Designing a minibinder against a CBS domain protein

The target, a CBS domain protein from Erysipelothrix: MTTLNNINSKHLNEAPYTSIAFLLKPKGLIGYITNTASVRQALEKMRFHGYTAMPVITEDGQFYGTINEGDFLWYLIHEQITDMKDVEEVYLKDIMRHSWNPPVTIDVDLTYVLERILDQNFVPVVDDRNKFMGIITRKSVLMYYQDMNR

The starting design, a 64-residue minibinder: SLEKAKELMAEAQKLLWSAVKNDTSKERYKKYKKALIKVLRKIDYLTEEELIEAKKEVIDLIKQ

Predicted starting complex, target first:
């Protein structure tokens, strides 16, 4: 009786949050850097935040890509760089891969990011003009499901 | 300050999240989503005073 009524009245609640906007960690609350930054500046910022990967944007706020520690490691090995002063004039726009962590738009449902979060610690989020809005983290997805089980 | 602005943004997001969790209306869901995205797009451009007003608008929207 009440169980059947609860099922009917809660049908919309059984898929309660389809928008990633409610899980977004906004741009203002995360560490990111511009593509005009040097490799040394990026490494120092990643170390300061304890990041293994970090969003990179353009000067006007468009999403540029994601940089990870492996990108720096392989660049340093390939160029045989052993002194961080030698990368003062090397910029992120000169070394980055662009396709490995593609963004999603703010309008997509959470289901579009679930498989991505299995492979990546975060998914970048943009608006319809490619302006960076923030990230969806594996942690925020986990917290969402924990909250829904209460 | 910029830190205060970040806190106000997080508060507005939490308020809308709580309202969505407790509301079965598709129309109110769409309104809450639209309000949140509008603030999220402007986070770098809004002053503390504008964010206080945005939070007030979120509160008023939830009371409807």
């Amino acid at each position: 009786m009440t169980t059947l009524n609860n099922i009917n009245s809660k049908h919309l609640n059984e898929a309660p949050y389809t928008s990633i906007a409610f899980l977004l960690k906004p741009k203002g609350l995360i560490g990111y850097i511009t593509n005009t930054a040097s490799v040394r500046q990026a490494l120092e910022k990643m170390r300061f935040h304890g990041y293994t990967a970090m969003p990179v944007i353009t000067e006007d706020g468009q999403f540029y890509g994601t940089i990870n520690e492996g990108d720096f490691l392989w660049y340093l090995i390939h160029e045989q760089i052993t002194d961080m002063k030698d990368v003062e004039e090397v910029y992120l726009k000169d070394i980055m891969r662009h396709s490995w962590n593609p963004p999603v738009t703010i309008d997509v449902d959470l289901t579009y990011v679930l498989e991505r979060i299995l492979d990546q610690n975060f998914v970048p989020v943009v608006d319809d003009r490619n302006k960076f809005m923030g990230i969806i983290t594996r942690k925020s997805v986990l917290m969402y499901y924990q909250d829904m089980n209460r | 300050s910029l830190e205060k602005a970040k806190e106000l943004m997080a508060e507005a997001q939490k308020l809308l999240w709580s309202a969505v969790k407790n509301d079965t209306s598709k129309e109110r869901y769409k309104k809450y989503k639209k309000a949140l995205i509008k603030v999220l797009r402007k986070i770098d451009y809004l002053t503390e005073e504008e964010l206080i007003e945005a939070k007030k608008e979120v509160i008023d929207l939830i009371k409807q």

The binder's first two helices lie across a stretch of target helix and loop running from T18 to L29. This stretch offers nonpolar side chains, exposed backbone and the positive charge of target K27. Nearby, another target helix presents Y144, D147 and M148. Below, residues belong to the binder unless marked as the target's. All structures and binding outcomes here are computed, not measured.

Judged against the starting design, our initial running best, Y29→R with I37→Y confers diminished predicted binding. On helix 2, Y29 rests against target F22 and hydrogen-bonds to the backbone of target T18 and S19, while I37 meets target A21 and I106. The variant has no reliable pose, but losing a ring at one site or adding bulk at the other could spoil the fit.

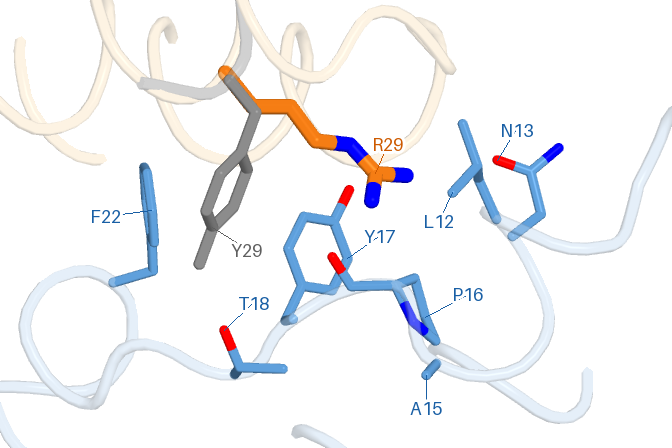
Y29→R laid onto the earlier pose, with the old side chain gray, the new one orange, and target residues including Y17, T18 and F22 blue. These views use one predicted model apiece and draw its polar contacts as dashes; some don't hold up in repeat predictions, and the text doesn't count them.

The predicted outcome for K26→L with Y29→M is a loss. K26, on helix 2, has no lasting target contact, so suspicion falls on methionine, which lacks tyrosine's ring and hydroxyl. The modelled complex is too uncertain to confirm this.

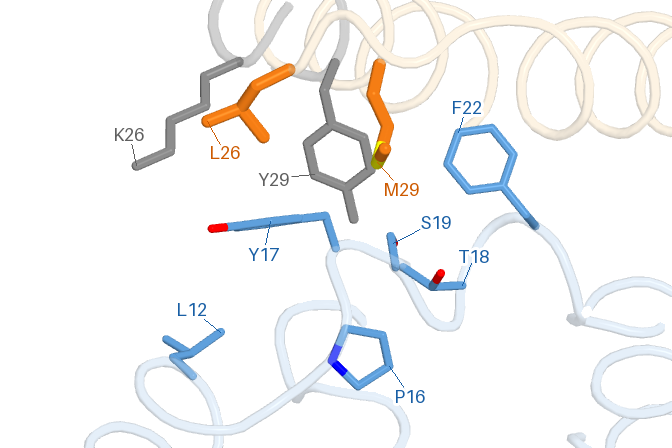
Y29→M and K26→L, with target T18, S19 and F22.

Carrying V20→Y and R41→W, the modelled complex appears less stable than the running best. V20 on helix 1 sits against target F22, and R41 on helix 2 grazes target I106, D127, D128 and M133. Large rings may crowd these sites, though their placement is unresolved.

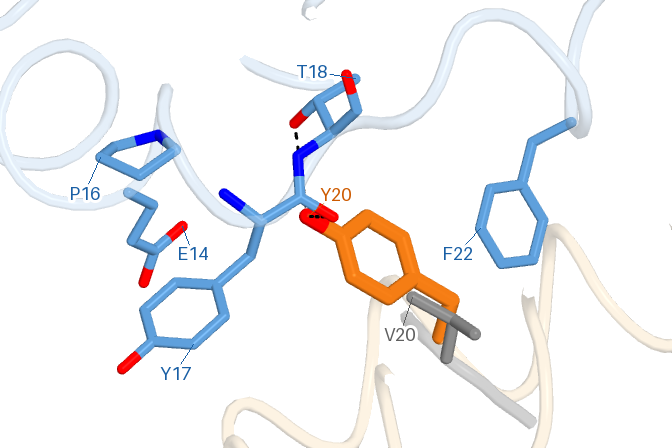
V20→Y, with target Y17, T18 and F22.

The variant with K21→F and I43→V is predicted to bind worse. K21 on helix 1 forms a salt bridge with target D147, which phenylalanine cannot do. Valine shortens a helix 2 side chain that only just reaches target P26 and G28. Either change could matter, and no dependable pose emerges.

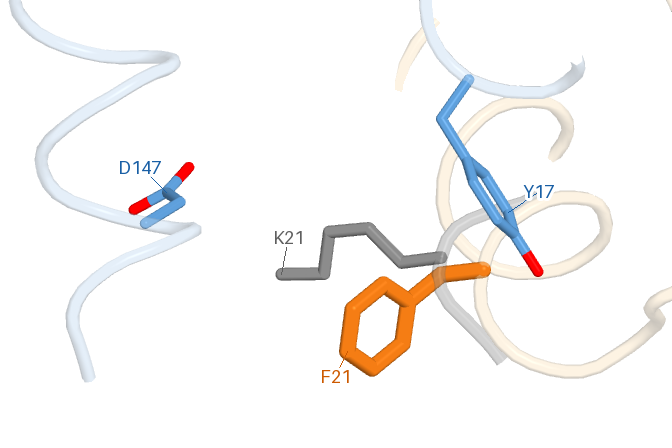
K21→F, with target Y17 and D147.

Carrying L16→I and L36→Y, the binder is expected to attach less firmly. The leucines meet target F22 from helices 1 and 2, with L36 also touching target A21. The new contacts are uncertain, but a larger, more polar tyrosine may suit this nonpolar patch poorly.

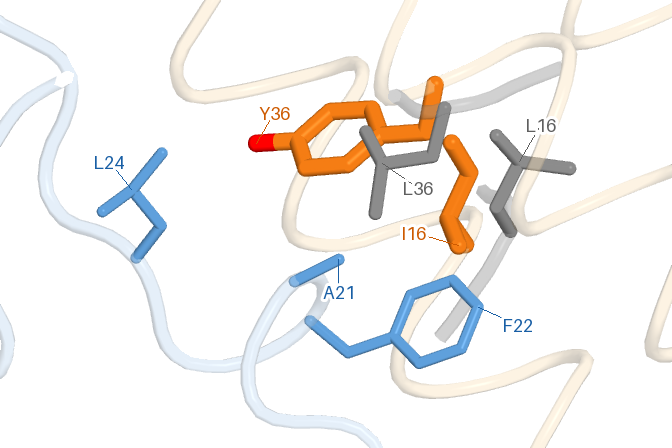
L36→Y and L16→I, with target A21, F22 and L24.

Modelled with the target, the K21→N and R41→V variant seems a weaker binder. It cannot be placed with confidence. Asparagine, like phenylalanine, lacks the charge to pair with target D147, a plausible shared cause, although shortening R41 may also contribute.

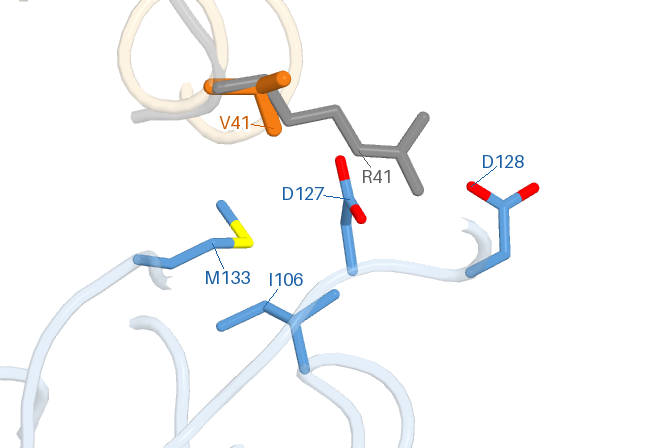
R41→V laid onto the earlier pose, with target I106, D127, D128 and M133.

Against the running best, W17→Q with T24→I lowers predicted binding. W17 on helix 1 lies against target F22, Y144 and M148 and hydrogen-bonds to target D147, whereas T24, in a loop, merely brushes target N13. Losing the broad ring is the likelier cause, though the new arrangement is unclear.

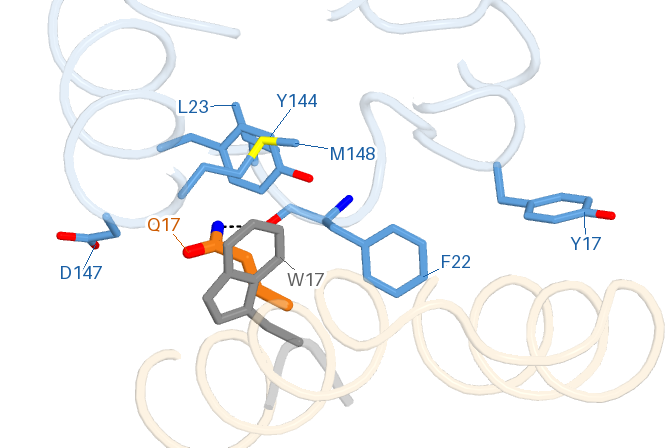
W17→Q, with target F22, Y144, D147 and M148.

For L16→G with W17→F, the computed outcome is a loss, with no trustworthy pose. Phenylalanine stays aromatic but cannot hydrogen-bond to target D147. Glycine removes the side chain that met target F22 and tends to loosen helices, so we cannot blame the smaller ring alone.

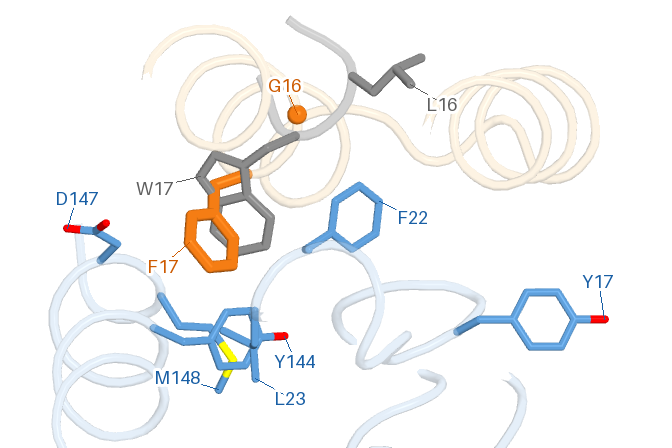
W17→F and L16→G, with target F22, Y144 and D147.

With L16→V and L36→Y, the predicted complex appears less stable, and its geometry is uncertain. Tyrosine may again crowd target A21 and F22. However, valine and isoleucine both branch close to the backbone, so a poor fit at position 16 could also explain both results.

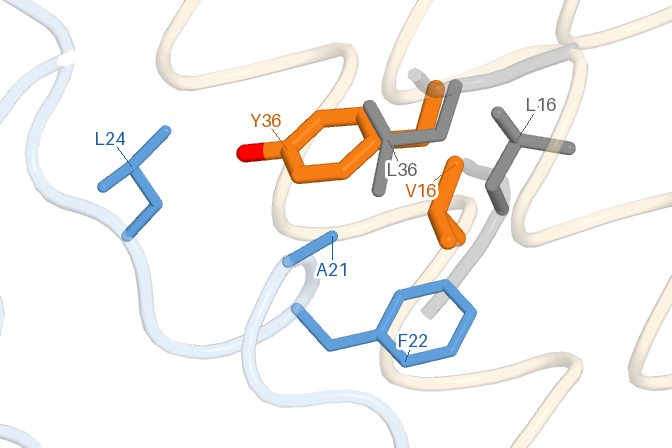
L36→Y and L16→V, with target A21, F22 and L24.

The L16→I and W17→R variant is computed to bind worse. Arginine puts a flexible, charged chain where a rigid ring covered target F22, Y144 and M148. That may cost nonpolar packing, but the pose is unsettled and isoleucine may share the blame.

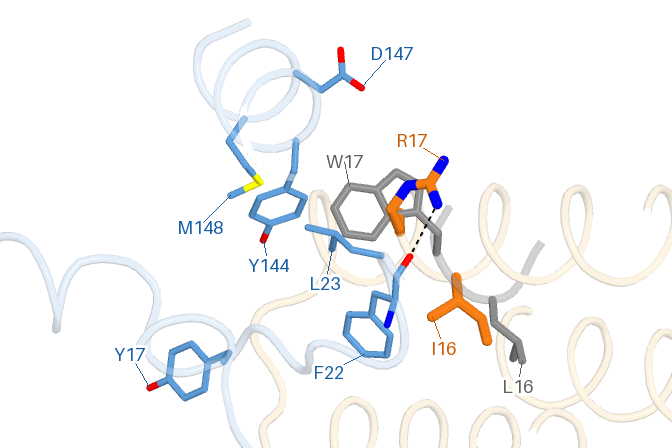
W17→R and L16→I, with target F22, Y144, D147 and M148.

Carrying D23→G and K33→E, the binder is predicted to attach more firmly, and this becomes the running best. On helix 2, E33 keeps lysine's packing against target S19 and F22 and adds a hydrogen bond to that serine, as suits a good acceptor. In the loop, G23 gives up a faint contact with target N13. Elsewhere, Y32 settles against target F22 and I43 against target P26, while W17 loses its hydrogen bond to target D147. The new bond may explain the gain, but neither change is tested alone.

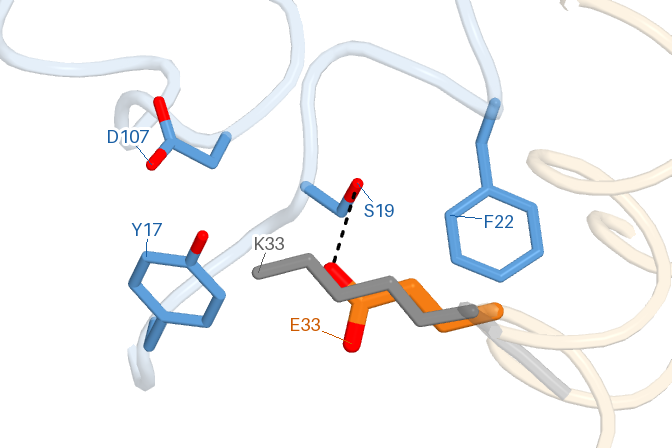
K33→E, with target Y17, S19 and F22.

Modelled in complex, the A12→I variant seems a far stronger binder, and it is carried forward. Neither residue at this helix 1 position steadily touches the target, yet the pose shifts. M9 now meets target P26, W17 regains its hydrogen bond to target D147, and E33 gains one to target Y17. Q13 and L16 ease away from target F22, and W17 from target T18. The effect seems indirect, perhaps through tighter packing within the binder.

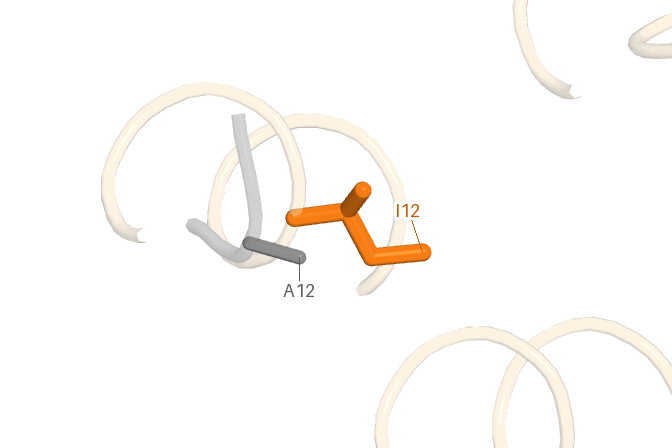
A12→I, with no target residue close enough to be drawn.

Judged against this new running best, D44→W greatly diminishes predicted binding. D44 on helix 2 lies against target K27 and forms a salt bridge with it. No clear pose results, but trading that negative charge for a bulky neutral ring probably explains the drop.

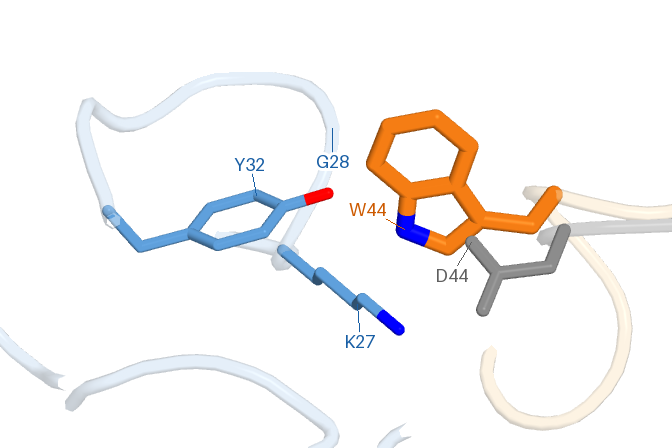
D44→W, with target K27, G28 and Y32.

The predicted outcome for Q13→N with L16→G is a large loss. Q13 on helix 1 hydrogen-bonds to the backbone of target A21 and L24 and touches target P26, while L16 now only skims target F22. Asparagine may be too short to reach, and glycine may weaken the helix, but the structure is too doubtful to tell.

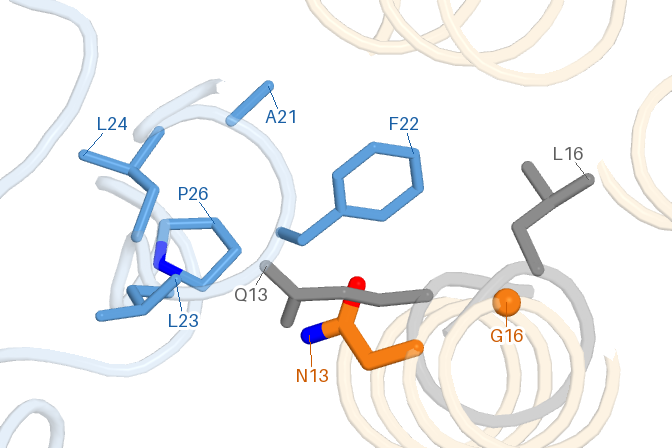
Q13→N and L16→G laid onto the earlier pose, with target A21, F22, L24 and P26.

Carrying V20→I, the modelled complex appears less stable. Both side chains rest on target F22, so the contacts do not explain the result. Together with the earlier tyrosine variant, it suggests limited room here.

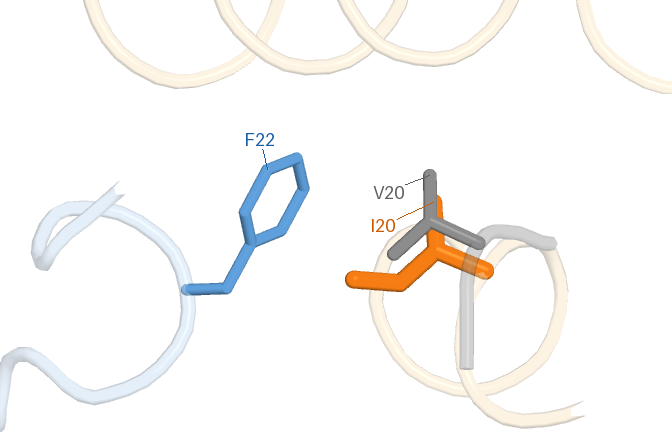
V20→I, with target F22.

The variant with Q13→L and T24→I is predicted to bind far worse. Leucine still touches target P26 but has no side-chain amide to bond with the target backbone, probably the main cost. I24 drops a marginal contact with target E14. The hydrogen bonds from W17 to target D147 and from E33 to target Y17 also vanish, and K21 approaches the like charge of target R150.

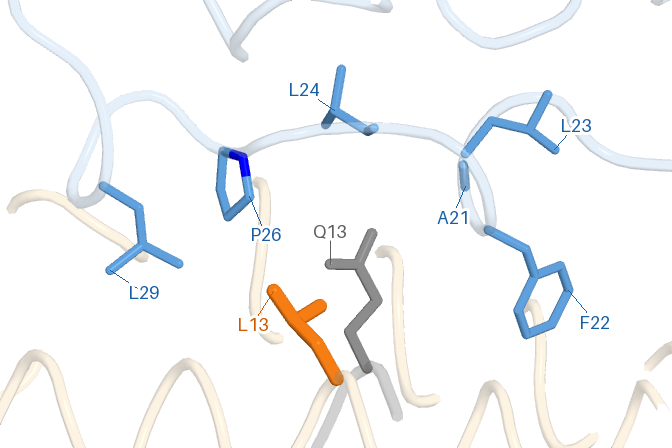
Q13→L, with target A21, L24 and P26.

With W17→K and L36→A, the binder is expected to attach far less firmly. Both new residues still touch target F22, but position 17 loses target Y144 and D147, and position 36 loses target A21. L16 returns to target F22, while K21 stops packing against target D147. Reduced nonpolar coverage is a likely cause.

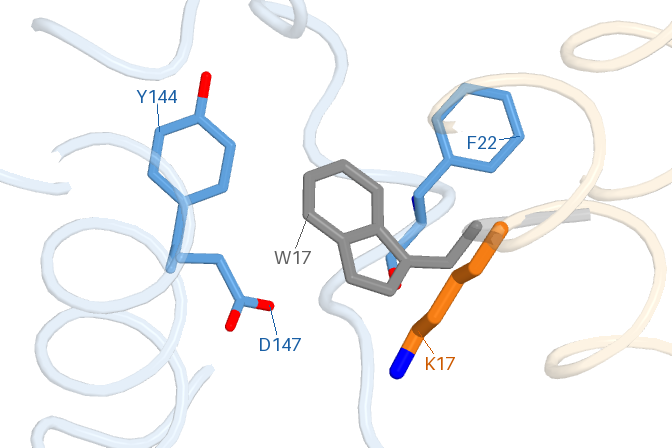
W17→K, with target F22, Y144 and D147.

Modelled with the target, the L40→F and K55→F variant seems a far stronger binder and becomes the running best. On helix 2, F40 covers target A21, L24 and P26 as leucine did, perhaps more fully. On helix 3, F55 reaches target L29, where lysine had no steady contact. The pose shifts, and L16 regains target F22. W17 trades packing on target F22 for target M143, and its hydrogen bond moves from target D147 to the backbone of target F22. K21 no longer lies against target D147. Either phenylalanine, or both, may drive the gain.

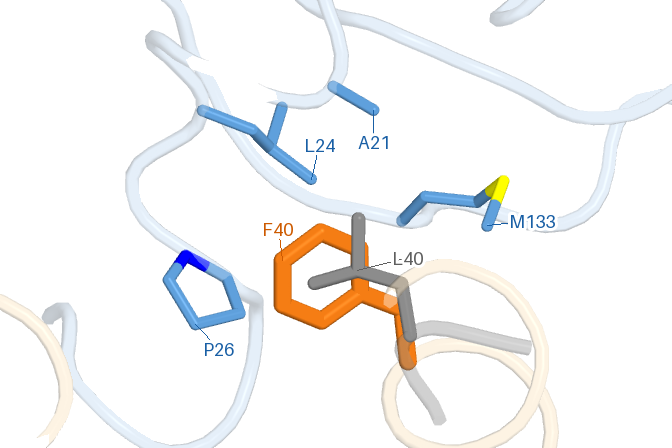
L40→F, with target A21, L24, P26 and M133.

The best design overall carries A12→I, D23→G, K33→E, L40→F and K55→F, and is predicted to bind far better than the start, through a confidently modelled interface: SLEKAKELMAEIQKLLWSAVKNGTSKERYKKYEKALIKVFRKIDYLTEEELIEAFKEVIDLIKQ

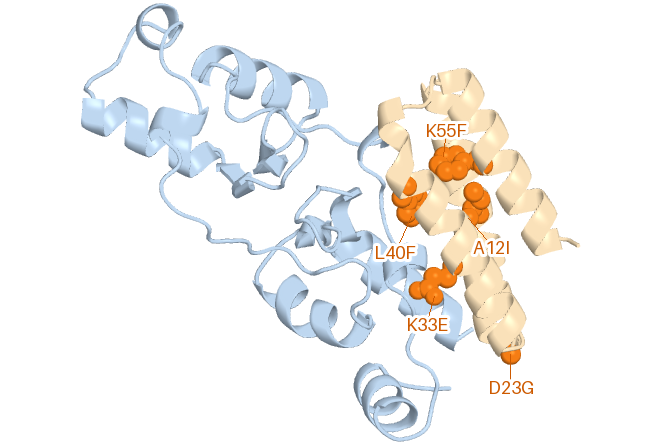
The final complex, with the target pale blue, the binder pale orange and side chains that differ from the start as orange spheres.

For this target, the predictions favor surrounding target F22 with L16, a compact V20 and an aromatic Y29, while W17 spreads over target M143, Y144, D147 and M148. They favor further nonpolar cover from I37 at target A21 and I106, F40 at target A21, L24 and P26, and F55 at target L29, with I12 apparently helping indirectly.

The favored polar groups match specific partners. Q13, W17, K21 and Y29 hydrogen-bond to the target backbone, E33 bonds to target S19, and D44 and R41 pair with target K27 and D127 respectively. The predictions most directly disfavor enlarging V20 or replacing the acid at 44 with a bulky ring. From paired changes, and so less certainly, they also disfavor shortening Q13 or making it nonpolar, removing the charge of K21, and replacing W17, Y29 or the leucines at 16 and 36.